# Substitutions in a minibinder against COQ7

The target was the ubiquinone biosynthesis protein COQ7 from Pseudomonadota: MRSDQAGETGAVAIYRGILWASKDASIRRFAEHHLLTEQDHLQKIDSVIPAKSRSRLLPLWRAAGFVTGALPSLFGARAIYATIAAVETFVDEHYLQQIERLDRENLFPELRDLLANCREDEIEHKQEAELALGSANHFGLRVWCKIVDFGSRAAVAIERL

The starting design was a 79-residue minibinder: QSAYDVDDIFDTIDEIGSGRISADELRERLRGFENALDPGDFRPVLEKFLEVARESDAENRDDLIAVVEEFLRELDARQ

Predicted structure:
């Protein structure tokens, strides 16, 4: 569960970075709405993690998340939506893997339902970002999104240590 | 070390199934889980560990089974 705490901490920071860097009204409404959802997820995840099991690297993930949100905001709306779609694709996969493990072991049904509800919200965020992005397929965005994907996977691996 | 994480329970399942955990290590982990979980949550975890140990090809599976059964008997005695 430390990786979920790290992921939601990073997600909150992503939207804060967007709000710090962007003045576009529609992007700011998008970011404010989703920031509330991610804060709710973080609170729920924090409520089920024992204090000793909490991530020791939360400041790092806050900093990385903030940059992940702020940097693409300098390049416009398409960069923001591509970034969010890439992050939410990874988050969807990560939650699904955890849900499938809980189902296989038939343990902790309340935790399973919490993760499923978080995942449903993240799927909606992904779909909203993909719709707003449209069919943009710029090479620079693909490279950036691969960097974001690799960083997200590395963060989970580090939290598993 | 009274605290636990669900990932620790999953790691223990994997280690029982592969034989990467000794009976002494499992006993210490089960004491930790026992202290961290209510009996109603602890029993399903013990039953899962027993299931995995019984299905394992691990060399020490019988030792692992004995440890888990010891904790189940102790839990039953308190019920």
């Amino acid at each position: 569960m430390r990786s979920d705490q790290a992921g939601e901490t990073g997600a909150v920071a992503i939207y804060r970075g967007i709000l710090w860097a962007s003045k576009d009204a529609s992007i700011r409404r998008f970011a404010e709405h989703h920031l509330l959802t991610e804060q709710d997820h973080l609170q729920k995840i924090d409520s089920v993690i024992p204090a000793k099991s909490r991530s020791r690297l939360l400041p790092l993930w806050r900093a990385a998340g903030f940059v992940t949100g702020a940097l693409p905001s300098l390049f416009g709306a398409r960069a923001i939506y591509a970034t969010i779609a890439a992050v939410e694709t990874f988050v969807d996969e990560h939650y699904l893997q955890q849900i499938e493990r809980l189902d296989r072991e038939n343990l902790f049904p309340e935790l399973r339902d919490l993760l499923a509800n978080c995942r449903e919200d993240e799927i909606e965020h992904k779909q909203e970002a993909e719709l707003a992005l449209g069919s943009a397929n710029h090479f620079g965005l693909r490279v950036w999104c691969k960097i974001v994907d690799f960083g997200s996977r590395a963060a989970v691996a580090i939290e598993r240590l | 070390q009274s605290a636990y994480d669900v990932d620790d329970i999953f790691d223990t399942i994997d280690e029982i199934g592969s034989g990467r955990i000794s009976a002494d290590e499992l006993r210490e982990r089960l004491r930790g889980f026992e202290n961290a979980l209510d009996p109603g949550d602890f029993r399903p975890v013990l039953e899962k560990f027993l299931e995995v140990a019984r299905e394992s090809d691990a060399e020490n599976r019988d030792d692992l089974i004995a440890v888990v059964e010891e904790f189940l008997r102790e839990l039953d005695a308190r019920q």

The site combined the target's N-terminus, its loop around P50 and the stretch from R101 to L111. Binder residues V6, I9 and V45 gathered around target F108, while binder F10 lay against target R101, L102 and E105, with salt bridges nearby. All structures and outcomes here come from computation, not measurement.

Substitutions always refer to the binder, and the partners a binder residue touches belong to the target. Each mutant was built from, and compared with, the best design so far.

## Q1K+A3E+V6A+D14G

Q1 had no stable partner, A3 touched P50, V6 sat against F108 and L111, and D14 paired with R101. The change was predicted to hurt binding badly. No reliable docking emerged, so shrinking a hydrophobic contact and deleting a salt bridge are only plausible causes.

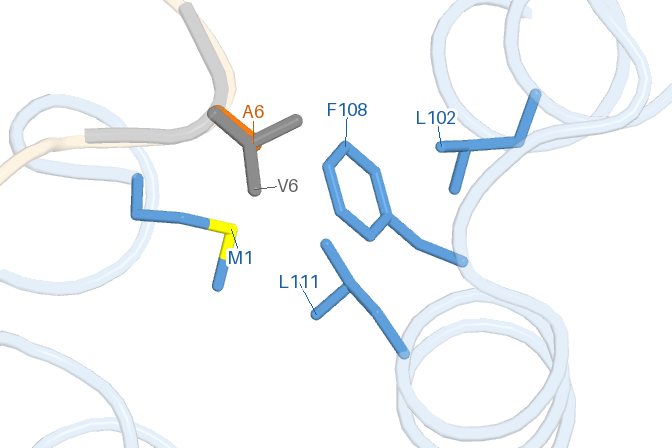
V6A, with the old side chain gray, the new one orange, and target M1, L102, F108 and L111 blue. In every panel, a dashed line is a polar contact in that particular model; the discussion ignores those that don't recur across predictions.

## Q1A+K48L

Q1 was free of the target, whereas K48 lay along E105 in a salt bridge. This variant was expected to lose much of its affinity. It could not be placed with confidence; leucine's inability to pair with glutamate may have contributed.

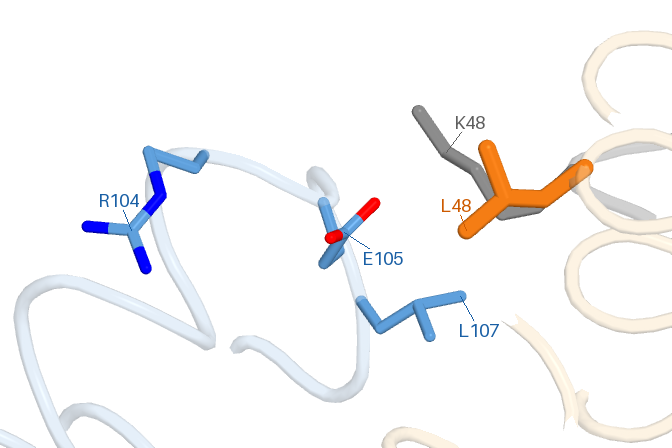
K48L beside target R104, E105 and L107.

## V6I+K48R

V6 contacted F108 and L111, and K48 paired with E105. Modelled against the target, the mutant gained affinity and became the best design so far. I6 additionally reached M1, while R48 kept the salt bridge and met L107. Binder D5 gained a hydrogen bond to the R2 backbone, though D7 lost its bond to M1. Both larger side chains may have extended the packing while preserving its chemistry.

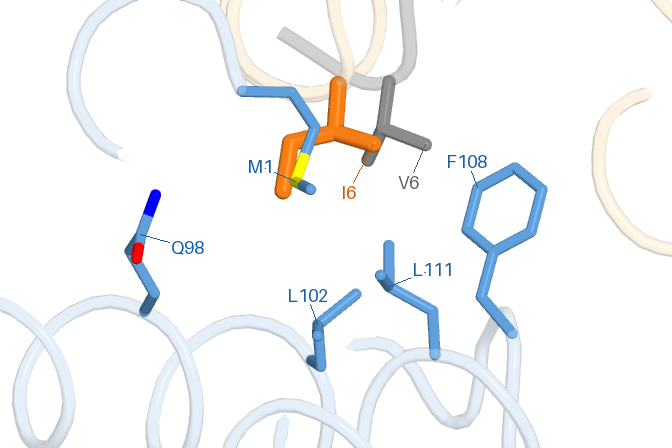
V6I among target M1, L102, F108 and L111.

## A3V+I13F

A3 grazed R2, K52 and S53, and I13 rested on E105. All told, predicted binding was weaker. V3 made a main-chain hydrogen bond with target V48, and F13 added contact with L107. These extra contacts do not explain the loss.

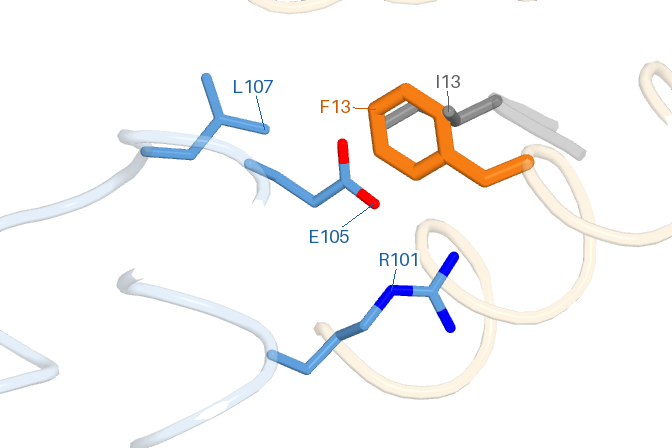
I13F near target R101, E105 and L107.

## F10Y+D14N

F10 lay across R101, L102 and E105, with a backbone hydrogen bond to R101, which was also D14's salt-bridge partner. The change hurt computed binding severely. No dependable binding mode was found. Adding a hydroxyl to a packed ring, neutralizing the aspartate, or both could have been responsible.

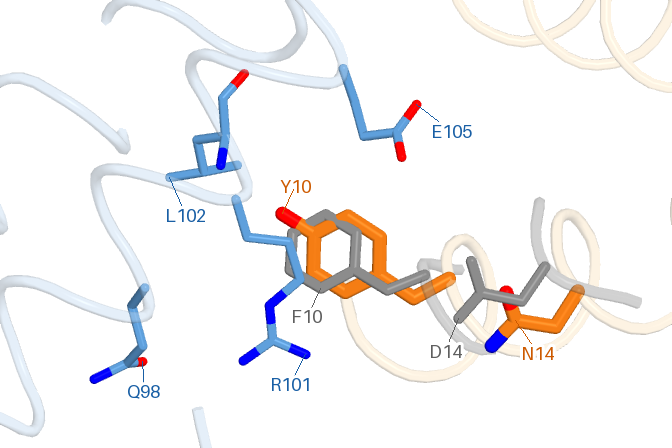
F10Y+D14N with target Q98, R101, L102 and E105.

## Y4W+F10Y

Y4 touched P50 and bonded through its backbone to S53, while F10 occupied the patch around L102. This variant was predicted to lose affinity heavily. W4 preserved its position's contacts, but Y10 lost the backbone bond to R101, and new salt bridges elsewhere did not compensate. Two large losses sharing F10Y suggest that the hydroxyl suited this patch poorly.

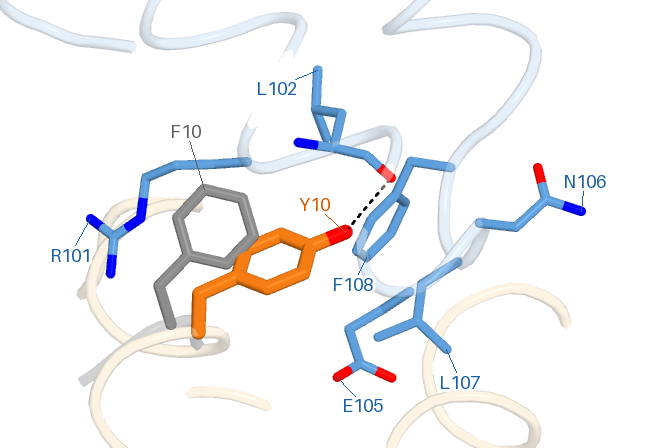
F10Y against target R101, L102 and E105.

## A3D+I6V+G17R+L37F

A3 only brushed the target, I6 contacted M1, F108 and L111, G17 had no partner, and L37 touched F108. The prediction was a gain in affinity, and all four substitutions were carried forward.

D3 formed a salt bridge and a backbone hydrogen bond with R2, F37 spanned P50, A51 and F108, and the restored V6 met M1, P50 and F108. The new charge pair and broader aromatic packing may have outweighed R17's proximity to the similarly positive R101.

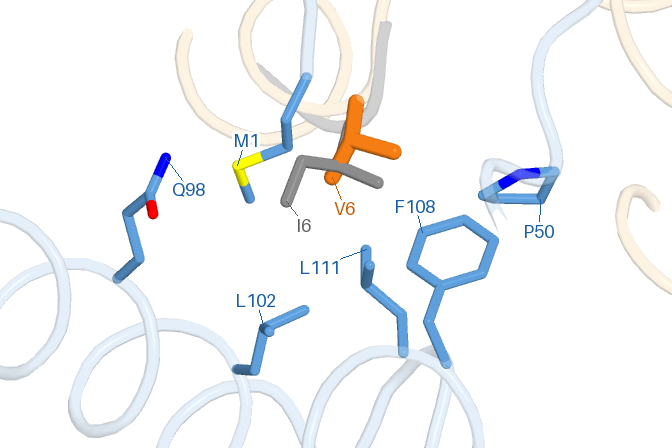
I6V among target M1, P50, F108 and L111.

## S2N+R48E

S2 skimmed K52, while R48 paired with E105 and leaned on L107. Overall, the variant bound more weakly in the model. N2 had no lasting contact, and E48 put a negative charge beside E105. Repulsion is a likely cause, although binder R17 now paired with that glutamate.

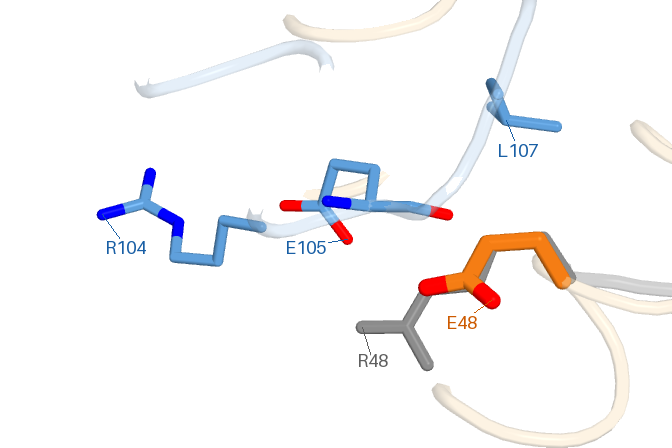
R48E beside target R104, E105 and L107.

## F37W+R48E

F37 covered P50, A51 and F108, and R48 engaged E105 and L107. The change was computed to hurt binding greatly. E48 again faced a like charge, and W37 lost A51. The steeper fall than with S2N+R48E hints that the bulkier ring added a cost.

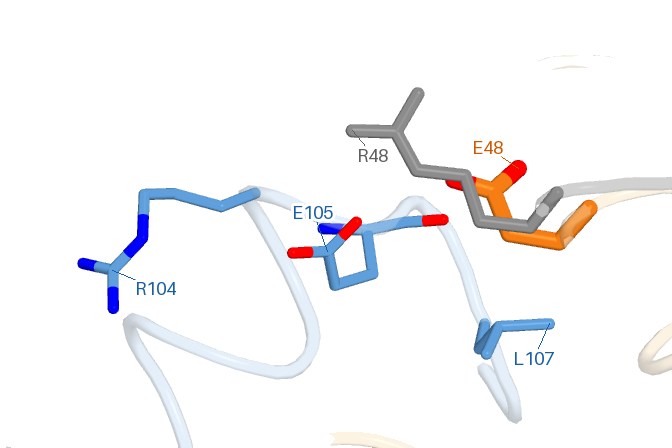
R48E with target R104, E105 and L107.

## D3E+R48Q

D3 and R48 held salt bridges to R2 and E105, respectively. The variant was expected to lose affinity. E3 left R2 for K52 and S53, while Q48 kept its packing and hydrogen-bonded to E105. Aspartate's shorter reach may have suited R2, and a neutral amide probably replaced arginine incompletely.

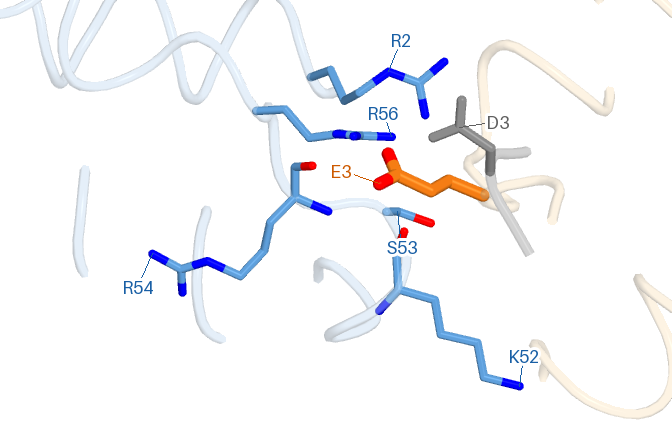
D3E near target R2, K52, S53 and R56.

## F37L+D41L

F37 linked P50 and A51 with F108, whereas D41 scarcely reached P50 and F108. Modelling gave a loss in affinity. L41 settled against F108, but L37 had no steady partner, so the added packing apparently did not make up for the missing ring.

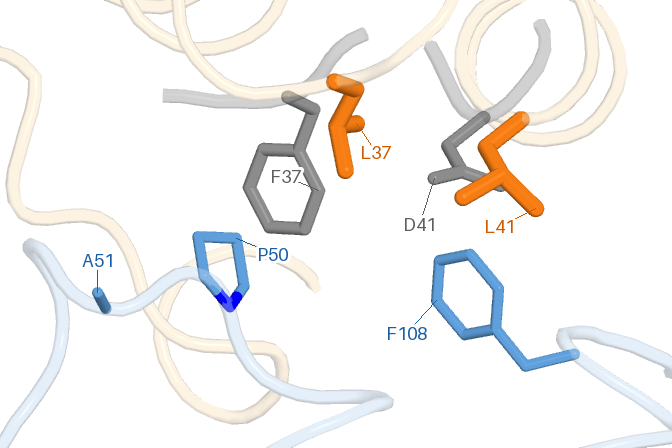
F37L+D41L by target P50, A51 and F108.

## I9V+F37L+R48V+I65M

I9 and F37 both touched F108, R48 paired with E105, and I65 made no stable contact. Taken together, the substitutions left predicted binding far weaker. V9 and L37 kept F108, and M65 stayed unengaged. Position 37 lost P50 and A51, and V48 retained only L107, so several losses probably accumulated.

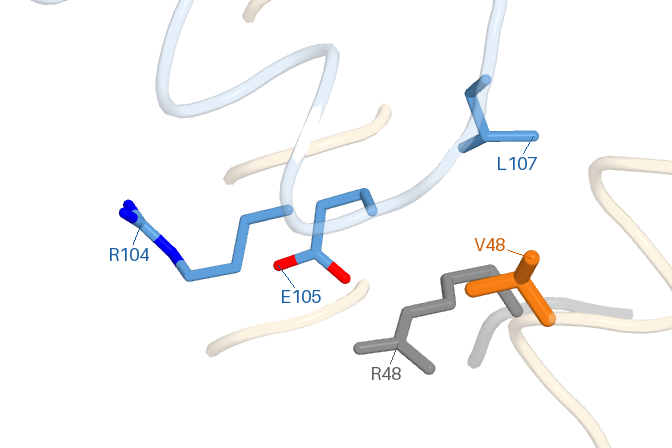
R48V near target R104, E105 and L107.

## N35S+R48Y

N35 had no regular partner, and R48 contacted E105 and L107. The change hurt modelled binding substantially. S35 grazed K52, while Y48 kept both neighbours but exchanged the salt bridge for a hydrogen bond. Losing the charge may have mattered, though the contacts do not explain the size of the drop.

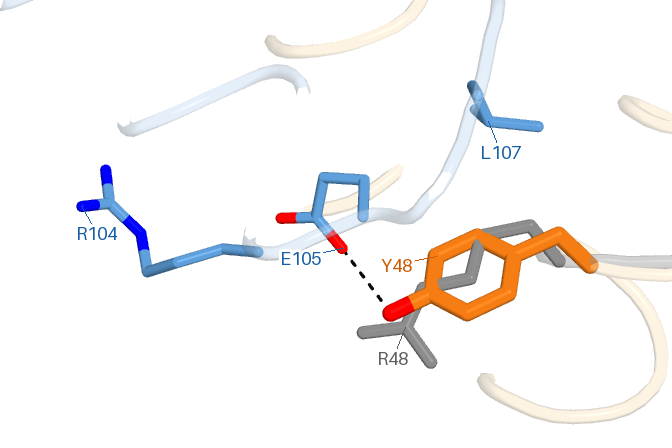
R48Y beside target R104, E105 and L107.

## A36N+R48Q

A36 lightly touched P50, A51 and K52, and R48 bridged to E105. The variant was predicted to lose affinity. N36 remained peripheral and Q48 again offered a neutral hydrogen bond, consistent with a preference for positive charge there.

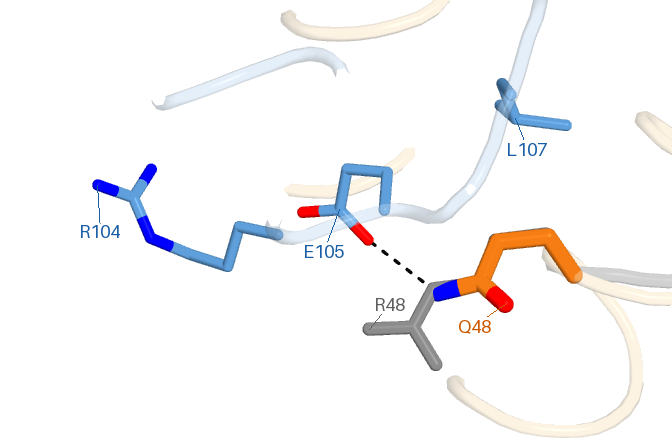
R48Q with target R104, E105 and L107.

## F10L+A36H

F10 contacted M1, R101, L102 and E105, while A36 skirted the P50 loop. The computed result was lower affinity. H36 hardly engaged P50, and L10 lost both M1 and the backbone bond to R101. Leucine may have been too small to span this patch.

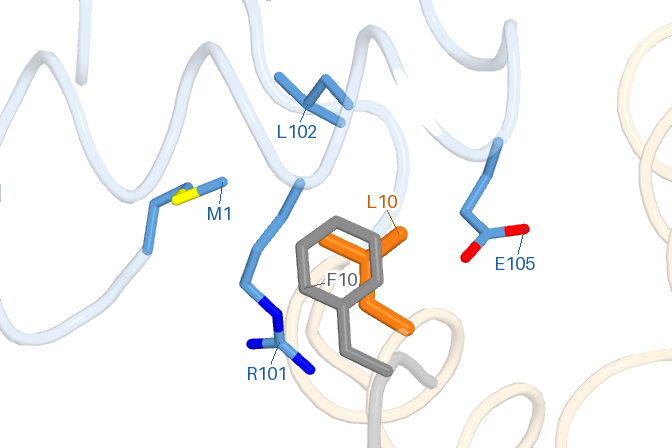
F10L among target M1, R101, L102 and E105.

## Q1K+D3N+Y4T+D41T

D3 paired with R2, Y4 and D41 made only glancing contacts, and Q1 had no steady one. On balance, the variant was expected to bind more weakly. K1 brushed L161, T4 hydrogen-bonded to S53 and T41 met F108, but N3 disengaged. Losing the R2 salt bridge plausibly outweighed those additions.

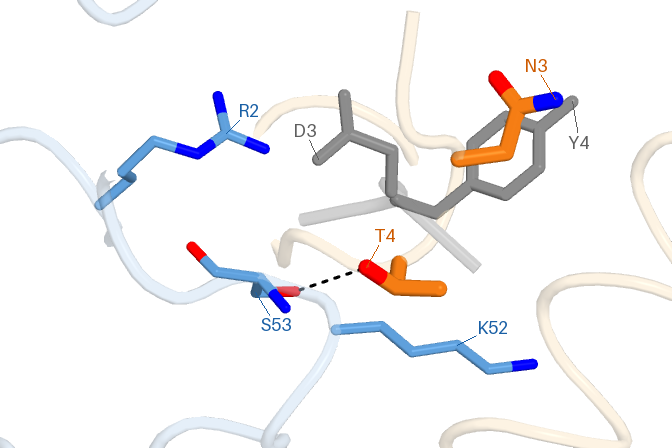
D3N+Y4T near target R2, K52 and S53.

## N35D+D41N

N35 lacked a stable contact, and D41 sat at the fringe of P50 and F108. The change helped predicted binding, making this the best design so far. D35 bonded through its backbone to K52. N41 nestled against P50 and F108 and hydrogen-bonded to the P50 backbone, while binder D3 gained a bond to S53. Unlike a carboxylate, an amide can donate to a backbone carbonyl, and it is easier to bury, which may explain part of the gain.

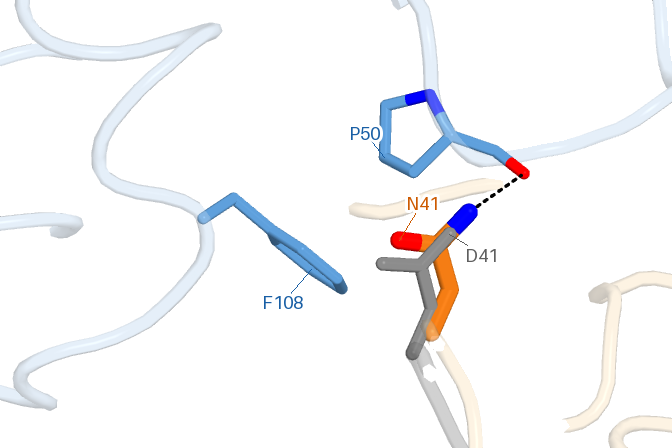
D41N beside target P50 and F108.

## F10L+N41D

F10 stretched from M1 to the R101 helix, and N41 engaged P50 and F108. The variant lost affinity in the model. L10 again gave up M1 and the backbone bond, and D41 kept only a faint contact with F108. Both substitutions probably loosened the fit.

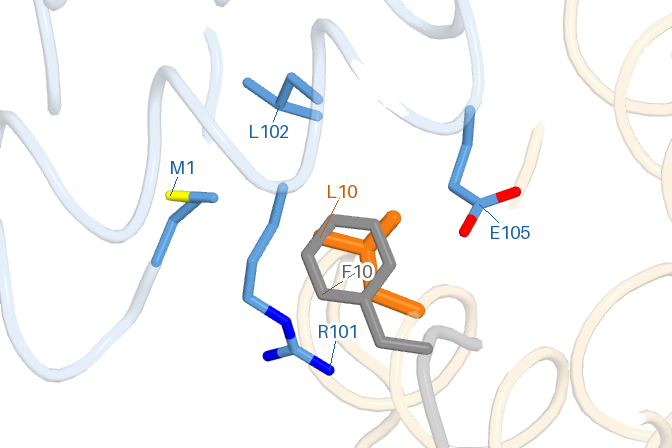
F10L against target M1, R101, L102 and E105.

## D7G+R48K

D7 lay against R160 in a salt bridge, and R48 contacted E105 and L107. The prediction was a large loss in affinity. K48 kept its salt bridge and packing and added a bond to the E105 backbone, whereas G7 almost let go of R160. Suspicion falls on glycine, which can also destabilize a helix, but neither substitution was tested alone.

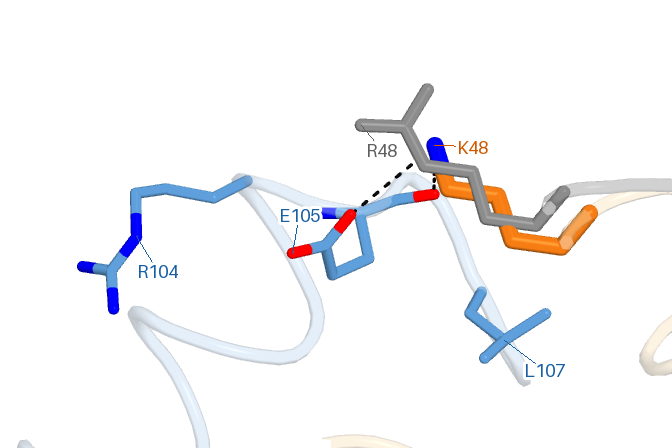
R48K near target R104, E105 and L107.

## The final design

The best design overall was the N35D+D41N mutant, predicted to bind far better than the start and modelled with a confident interface. It carried A3D+G17R+N35D+L37F+D41N+K48R, with position 6 back at valine.

Final sequence: QSDYDVDDIFDTIDEIRSGRISADELRERLRGFEDAFDPGNFRPVLERFLEVARESDAENRDDLIAVVEEFLRELDARQ

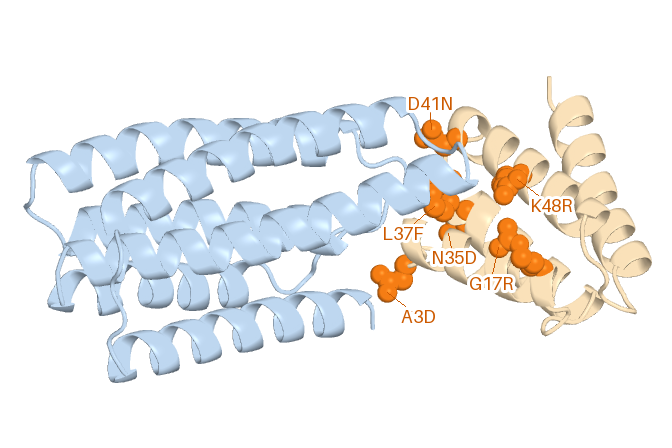
The final complex, with the target pale blue, the binder pale orange and side chains that differ from the start as orange spheres.

## What this target wants

Every mutant combined substitutions, so individual preferences are inferences. The predictions favor a hydrophobic centre in which binder V6, I9, F37 and V45 surround target F108. Phenylalanine appears to suit both position 37, where it also covers P50 and A51, and position 10, where it spans M1, R101, L102 and E105. At position 41, they favor a neutral amide that can bond to the P50 backbone.

Around that centre, they favor complementary charges: binder D3 with target R2 and R56, binder D7 and D11 with R160, binder D14 with R101, and binder R48 with E105, alongside L107.

The predictions argue against tyrosine or leucine at position 10, tryptophan or leucine at 37, neutral or acidic residues at 48, and removing the aspartates at 3, 7 or 14. Even glutamate at position 3 did not keep the pairing with R2, so reach appears to matter as well as charge.